The chemical problem at this site was to pair with the exposed backbone of a β-strand while suiting the mix of greasy, acidic and basic side chains around it. The target was a bacterial protein of the low molecular weight phosphatase family, and the binder was a 68-residue minibinder.

Target sequence: MKIAFISTKNAVRSIMAEAVAKKISRLALLTPEIYSAGVEPAQEVWEEVIALLKEKGYPAENLRPKGVDSIPYDQVDVLITLSPEARDRCPYSEGHMRREHWVLEEPSSMKREELSRLLEQIENLVRNLFKIS

Starting binder: QLIKISDEDYSGYNVIYDYDDGKYYVYDPDGDKYEAEVLNDEKDYSYYYVFYNESDGKYYVYFSDRPQ

A model of the two together, with the target as the first chain:
Amino acid sequence: MKIAFISTKNAVRSIMAEAVAKKISRLALLTPEIYSAGVEPAQEVWEEVIALLKEKGYPAENLRPKGVDSIPYDQVDVLITLSPEARDRCPYSEGHMRREHWVLEEPSSMKREELSRLLEQIENLVRNLFKIS
Amino acid sequence: QLIKISDEDYSGYNVIYDYDDGKYYVYDPDGDKYEAEVLNDEKDYSYYYVFYNESDGKYYVYFSDRPQ
Repeated sequence: MKIAFISTKNAVRSIMAEAVAKKISRLALLTPEIYSAGVEPAQEVWEEVIALLKEKGYPAENLRPKGVDSIPYDQVDVLITLSPEARDRCPYSEGHMRREHWVLEEPSSMKREELSRLLEQIENLVRNLFKIS
Repeated sequence: QLIKISDEDYSGYNVIYDYDDGKYYVYDPDGDKYEAEVLNDEKDYSYYYVFYNESDGKYYVYFSDRPQ
């Protein structure tokens, strides 16, 4: 099973979702392929996001912003959009068996406390996606 | 008509849109899923707010480009 998390910049929201989904799926003994991308990728992941993920024990290696063209978009089974721009710009594909939009606040003004709350929201949404209580 | 909006804080609720049935849902902190109705037709948003109407037992979502 292939799952893709798409946001605008792939620097905060979809980066968090990728890291969280990789860890939670391993703990649940699931083996999905987890991808993330941005419709307008940034130059780098926020340093504060990497630090927060490491502090919380999430995998943070090889997390980098990338475009949708760098992932197997048409072959993903589950597409999750994390921003209004991604929601509107991600095309339909016959390969997508499931598609959701997650309503998340845009992070441009967030400090550490807001980023931590965003991570908690994403943790809960990922658990719900995998049907984990 | 009596409309009673709960004064509880729903900022910890998560909101999703499901393309299979074309509906919005909210998840409470325990992971229980409830259908939600969008109060406005705003497609672009910076913020969103969740309300519960005690009179009809339904969750509602309001999208905003401003904090409230």

Every structure here, and every effect of a swap, was computed rather than measured.

In the starting model, binder residues V15, Y17 and Y19 formed backbone hydrogen bonds with the target's V103, H101 and R99, respectively. The binder's V15, Y45, Y48 and F63 gathered around V103, while its N14 and Y27 reached a target helix carrying Q121, L125 and N128. Every residue numbered above 68 belongs to the target. Each trial was built on and compared with the current lead, initially the starting binder, and swaps were carried forward only where stated.

Trial 1 combined Y17F with Y47E, and predicted affinity was essentially unchanged. Position 17 lost its backbone bond to the target's H101 and only grazed E100, position 47 let go of E105, and binder N14 stopped packing against Q121. The contacts did not explain why these losses were tolerated.

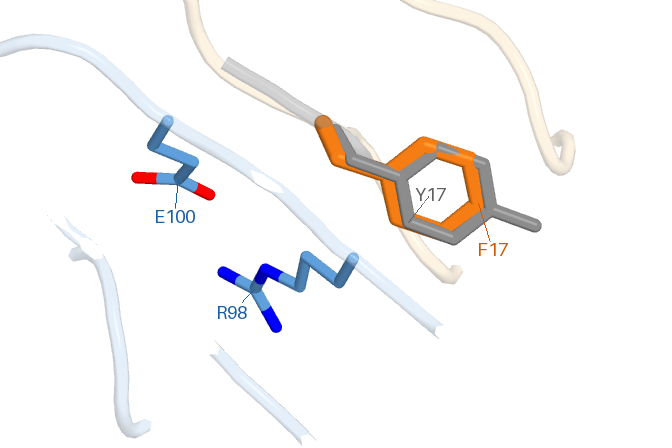
Y17F near target R98 and E100, with the old side chain in gray, the new one in orange and target residues in blue. In every panel, a dashed line is a polar contact in that particular model; the description keeps to bonds found in a majority of the models.

Trial 2, Y24N, decreased predicted affinity sharply. The tyrosine, on the binder's second strand, had only brushed the target's V103, yet the variant could not be placed reliably. Asparagine is a poor strand former, so the damage may have been to the binder's own sheet.

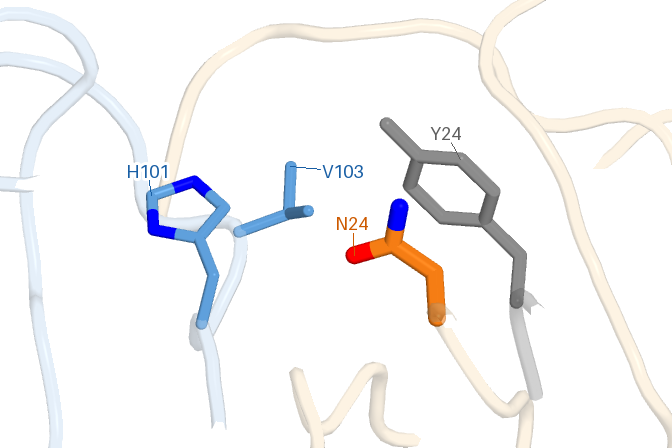
Y24N overlaid on the earlier pose, beside target H101 and V103.

In trial 3, K43P and Y45M gave a large increase in predicted affinity, and this design became the current lead. Proline kept the loop's backbone hydrogen bond to the target's R87. Methionine gave up the tyrosine's bond to H101 and its packing against P84, and only skimmed V103. Elsewhere, binder Y10 gained contacts with E105 and Q121, while N14 lost Q121 and Y48 lost L104. A stiffer, less bulky loop may have let the binder settle differently, but neither swap was tested alone.

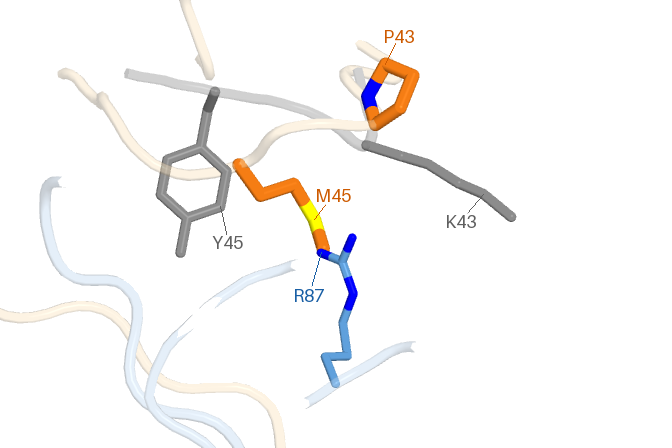
K43P and Y45M with target R87.

Trial 4 introduced Y13Q and Y17Q, and predicted affinity fell steeply. Loop residue Y13 had made no lasting target contact, whereas Y17 had paired with the backbone of the target's H101. No dependable binding mode remained. Aromatic residues often stabilize sheets, so losing either ring could have unsettled the first strand.

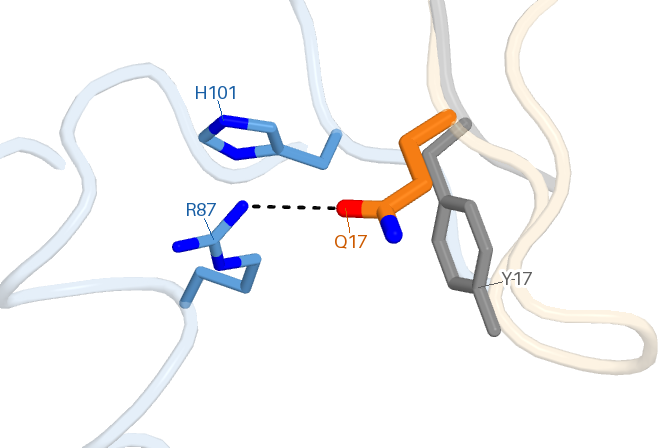
Y17Q beside target R87 and H101.

Y17R and Y48P, in trial 5, caused a large decrease in predicted affinity. Y17 had paired with the target's H101, and Y48 had leaned on V103 and hydrogen-bonded to Q121; the variant's placement was uncertain. Proline lacks a backbone NH and plausibly disrupted the fourth strand, although the arginine may also have contributed.

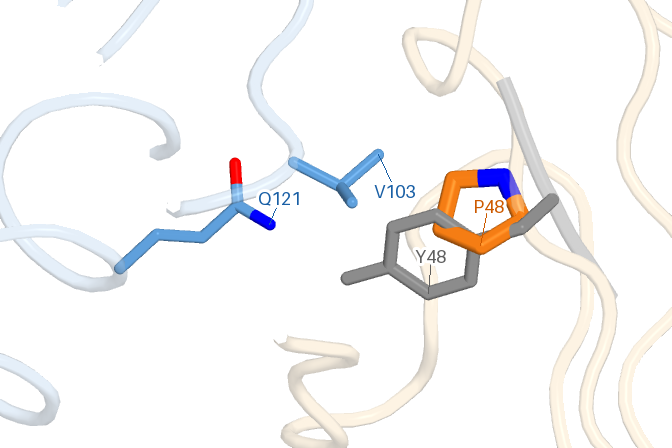
Y48P overlaid on the earlier pose, with target V103 and Q121.

Trial 6 paired Y10H with V15M, and predicted affinity dropped substantially. Histidine lost the tyrosine's hydrogen bond to the target's E105 and hardly reached E105 or Q121. Methionine kept both the backbone bond and the packing at V103. A long, flexible chain may have fitted there less well than valine, but the two effects could not be separated.

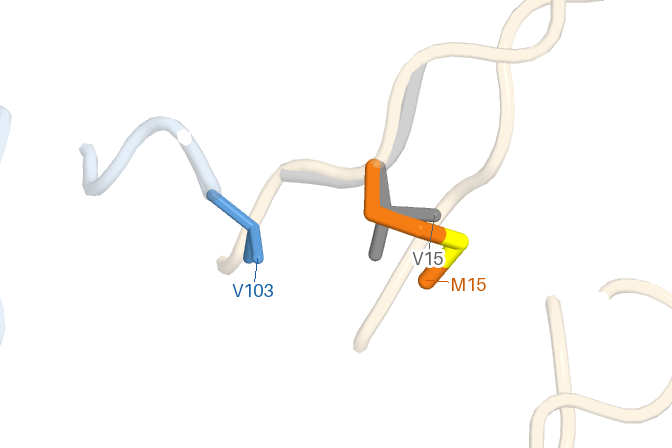
V15M against target V103.

With Y19E in trial 7, predicted affinity decreased. In the current lead, this loop tyrosine hydrogen-bonded to the target's T81 and lay across R87, R99, E100 and H101. Glutamate kept the backbone bond and packing at R99 and added a salt bridge there, but lost the rest, while binder Y10 came off E105. One ion pair apparently did not repay the loss of broad coverage.

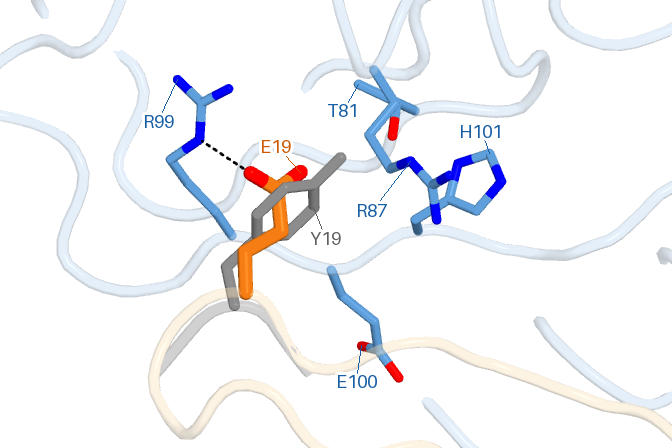
Y19E among target T81, R87, R99, E100 and H101.

Trial 8, Y47L, lowered predicted affinity. Leucine on the fourth strand still rested against the target's E105, so the contacts offered no clear explanation. A wholly nonpolar side chain may simply have been a poorer neighbor for that carboxylate.

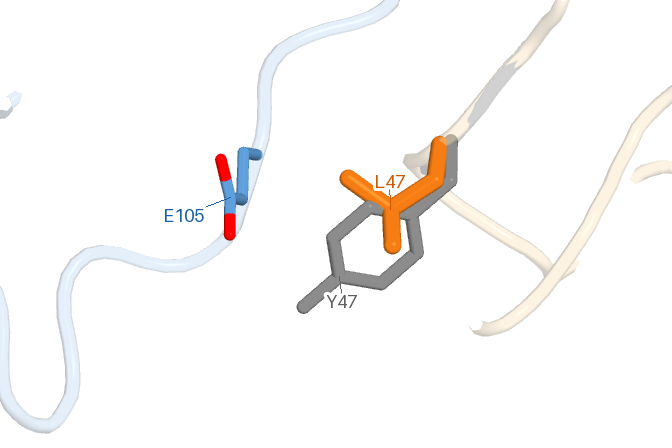
Y47L next to target E105.

Trial 9 made the swaps V15E and Y47F, and predicted affinity decreased greatly. V15 had sat against the target's V103 and Y47 against E105, but the variant had no trustworthy pose. Putting a charge into the nonpolar cluster around V103 seemed a likelier cause than removing a hydroxyl, though neither was isolated.

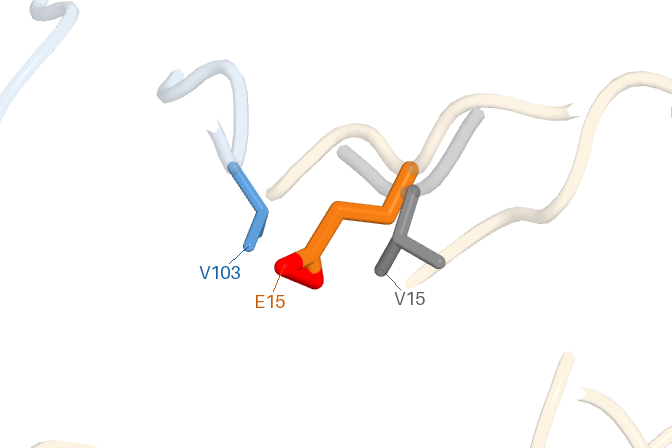
V15E overlaid on the earlier pose, facing target V103.

D9A and Y10F together, in trial 10, sent predicted affinity far lower. Position 9 traded a glancing contact with the target's R117 for one with Q121. Phenylalanine still packed against E105 and Q121 but could not hydrogen-bond to E105, which bonded to binder Y47 instead. Either a ring without its hydroxyl suited that polar spot poorly, or the aspartate may have been shaping the loop.

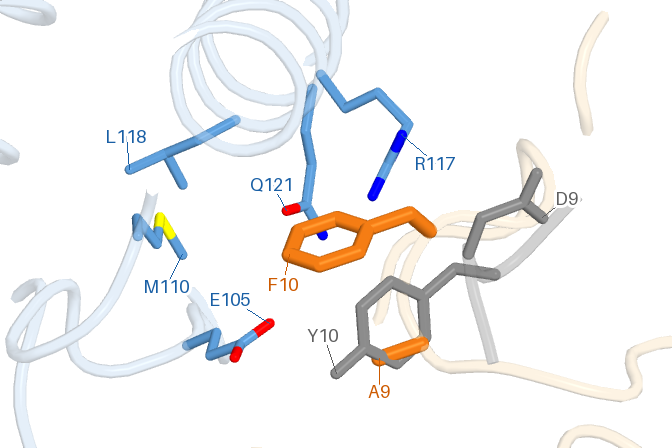
D9A and Y10F with target E105, M110, R117, L118 and Q121.

Trial 11 combined Y19D and Y47D, with a large loss of predicted affinity. Like the earlier glutamate, D19 formed a salt bridge with the target's R99 but gave up T81, R87, E100 and H101. D47 replaced packing against E105 with a nearby negative charge, which was probably repulsive. New contacts from binder Y17 and Y24 to R87, and from D20 to R99, did not compensate.

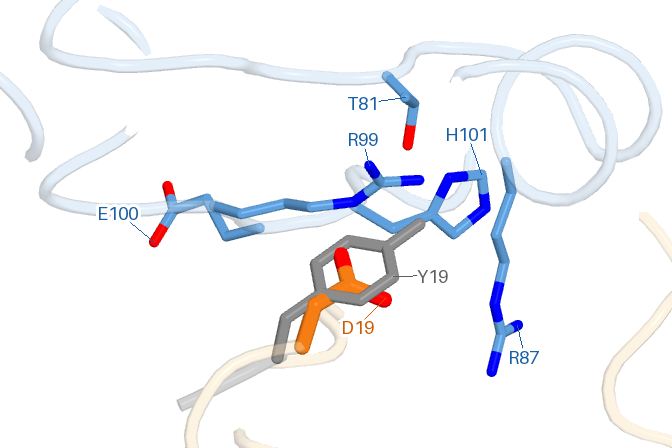
Y19D among target T81, R87, R99, E100 and H101.

In trial 12, F63M cut predicted affinity sharply. The phenylalanine on the fifth strand had pressed against the target's V103, and with methionine no convincing complex emerged. As a single swap, this suggested that the rigid ring mattered, whether for enclosing V103 or for bracing the binder's fold.

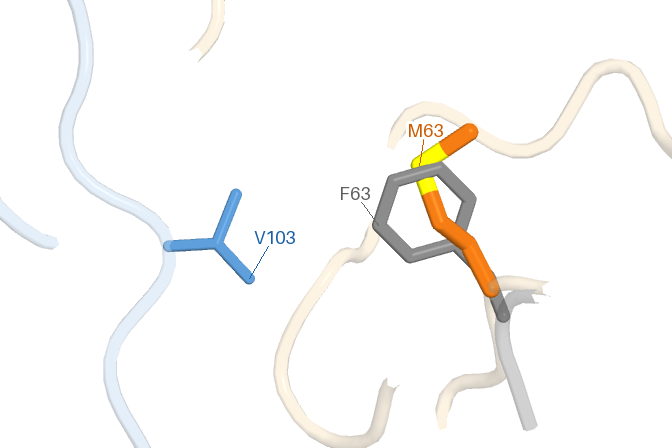
F63M overlaid on the earlier pose, near target V103.

Trial 13 brought in Y10R and I16M, and predicted affinity increased, so both joined the current lead. Arginine made no steady target contact, showing that the tyrosine's hold on E105 and Q121 was dispensable in this combination. Methionine on the first strand kept the contact with the target's W102 and extended to E100, and binder N14 regained its hydrogen bond to Q121. The longer reach was a plausible benefit, but the credit belonged to the pair.

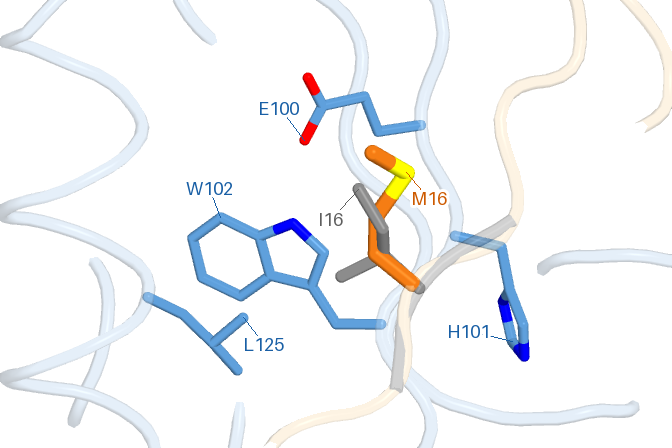
I16M with target E100, H101, W102 and L125.

After Y17T and D30S in trial 14, predicted affinity went down. Threonine preserved the backbone bond to the target's H101 but lost the packing that the ring now made against it. Position 30 stayed clear of the target either way. Binder N14 also lost its bond to Q121, and Y19 its contact with R87. The smaller side chain at 17 was the likelier cause.

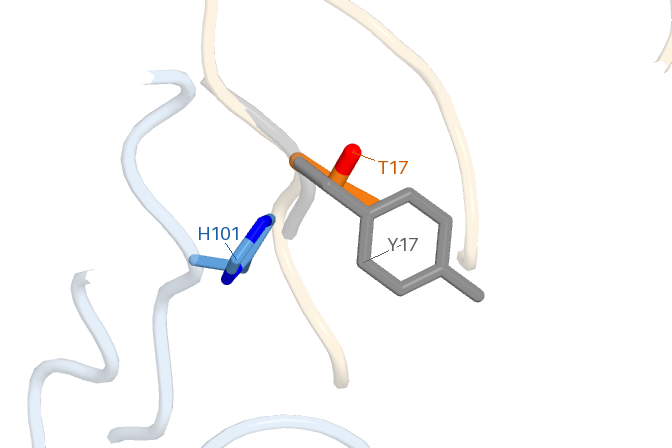
Y17T beside target H101.

Trial 15, V15A with Y27D, produced a steep decrease in predicted affinity. V15 had covered the target's V103, and Y27 on the second strand had lain against L125 and N128. The variant found no reliable position, perhaps because nonpolar surface was removed from two parts of the interface at once.

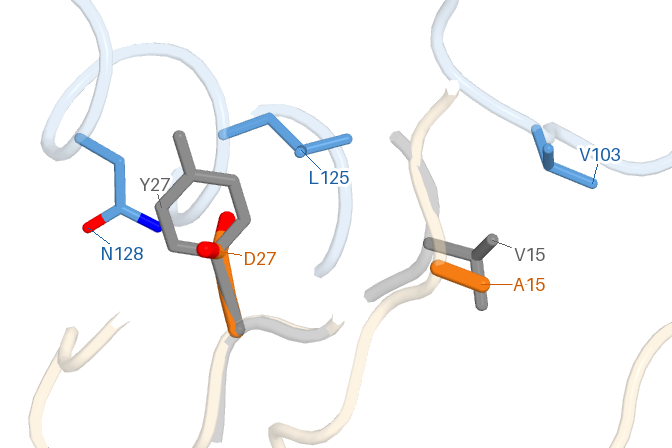
V15A and Y27D overlaid on the earlier pose, with target V103, L125 and N128.

Trial 16, Y19M, raised predicted affinity and was carried into the current lead. Methionine lost the target's T81 and R87 but kept the backbone bond to R99 and the packing across R99, E100 and H101. Neighboring binder D20 gained packing against R99 and a hydrogen bond to its backbone. Set beside the two acidic swaps, this suggested that uncharged coverage of E100 and H101 mattered more than the tyrosine's hydroxyl.

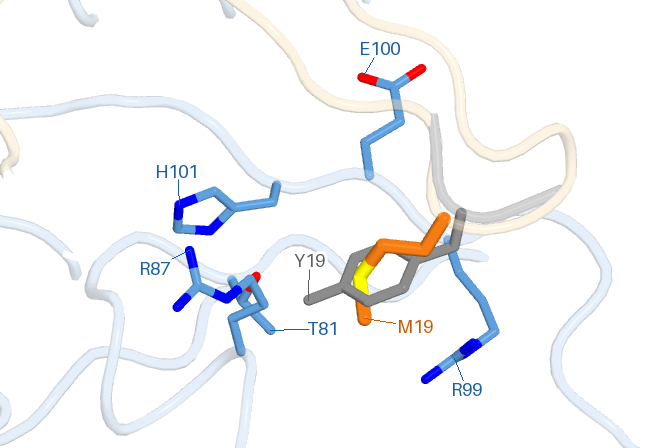
Y19M among target T81, R87, R99, E100 and H101.

S46T, in trial 17, decreased predicted affinity. The loop serine had lightly touched the target's P84, V103, L104 and E105, whereas threonine packed against P84 and L104. However, binder R66 lost its salt bridges to E105 and E114, so the extra methyl may have improved local contact at the expense of those ion pairs.

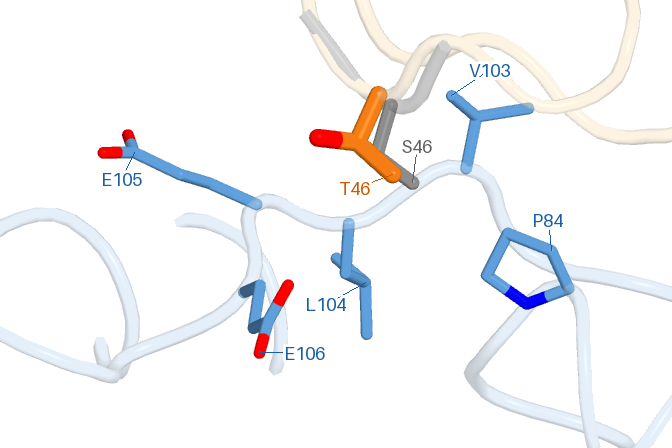
S46T with target P84, V103, L104, E105 and E106.

Trial 18 joined V15I to R66T, and predicted affinity fell a long way. Isoleucine retained the backbone bond and packing at the target's V103, while threonine lost the salt bridges to E105 and E114. That loss echoed the previous trial, although crowding by the larger isoleucine could not be excluded.

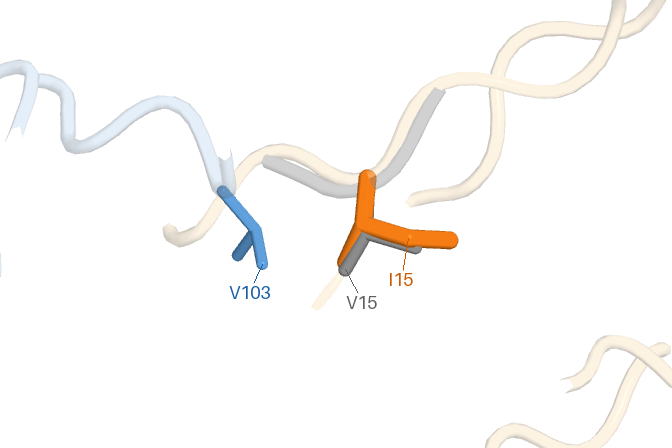
V15I against target V103.

In trial 19, N14F and V15T strongly decreased predicted affinity. N14 had hydrogen-bonded to the target's Q121 and touched L125, V15 had packed against V103, and the variant could not be positioned with confidence. Phenylalanine cannot make that hydrogen bond, and threonine brings a hydroxyl into a greasy spot, so either could have been responsible.

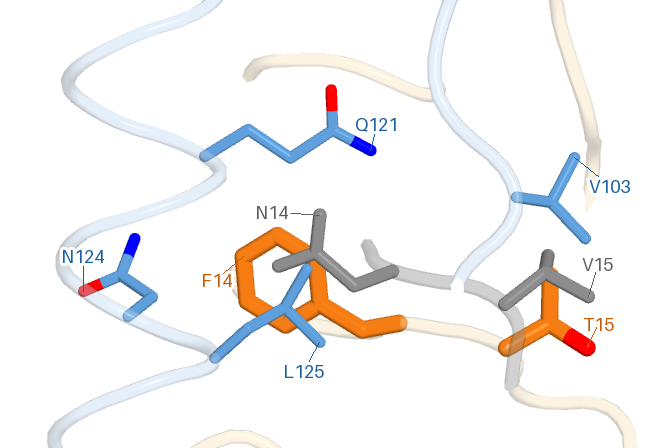
N14F and V15T with target V103, Q121, N124 and L125.

The best design overall came from trial 16. It carried Y10R, I16M, Y19M, K43P and Y45M, and its predicted affinity was far higher than the starting binder's, with a confidently modelled interface.

Final binder: QLIKISDEDRSGYNVMYDMDDGKYYVYDPDGDKYEAEVLNDEPDMSYYYVFYNESDGKYYVYFSDRPQ

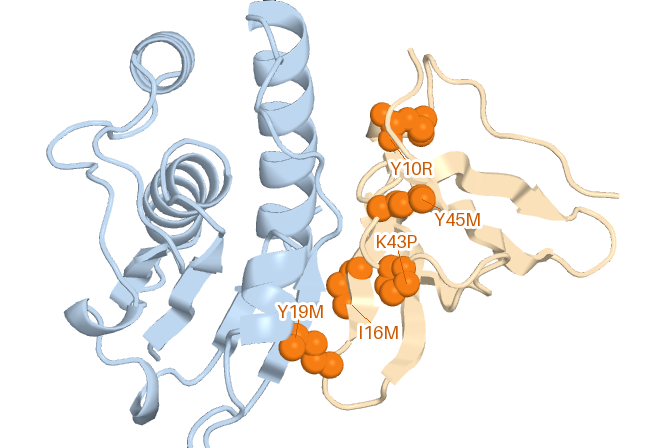
The final complex, with the target in pale blue, the binder in pale orange and side chains that differ from the start as orange spheres.

For this target, the predictions favored a binder whose backbone at positions 15, 17 and 19 paired with the target's V103, H101 and R99. Around V103 they favored valine at 15 and aromatic rings at 48 and 63; every replacement of V15 fared much worse, though each came with a second swap. Along the target strand, they favored an aromatic residue at 17, an uncharged methionine at 19 and, less certainly, methionine at 16. At the edges, the best model used binder N14 and Y48 to hydrogen-bond to Q121, Y27 and Y47 to cover N128 and E105, and R66 to pair with E105 and E114, with P43 and M45 together in the loop near R87.

The predictions disfavored acids at 19, leucine at 47, threonine at 46 and the loss of the rings at 24 and 63, along with combinations that put proline at 48 or removed the charge at 66. Extra contacts alone did not ensure higher predicted affinity, and even a binder residue that scarcely met the target, such as Y24, could be worth keeping.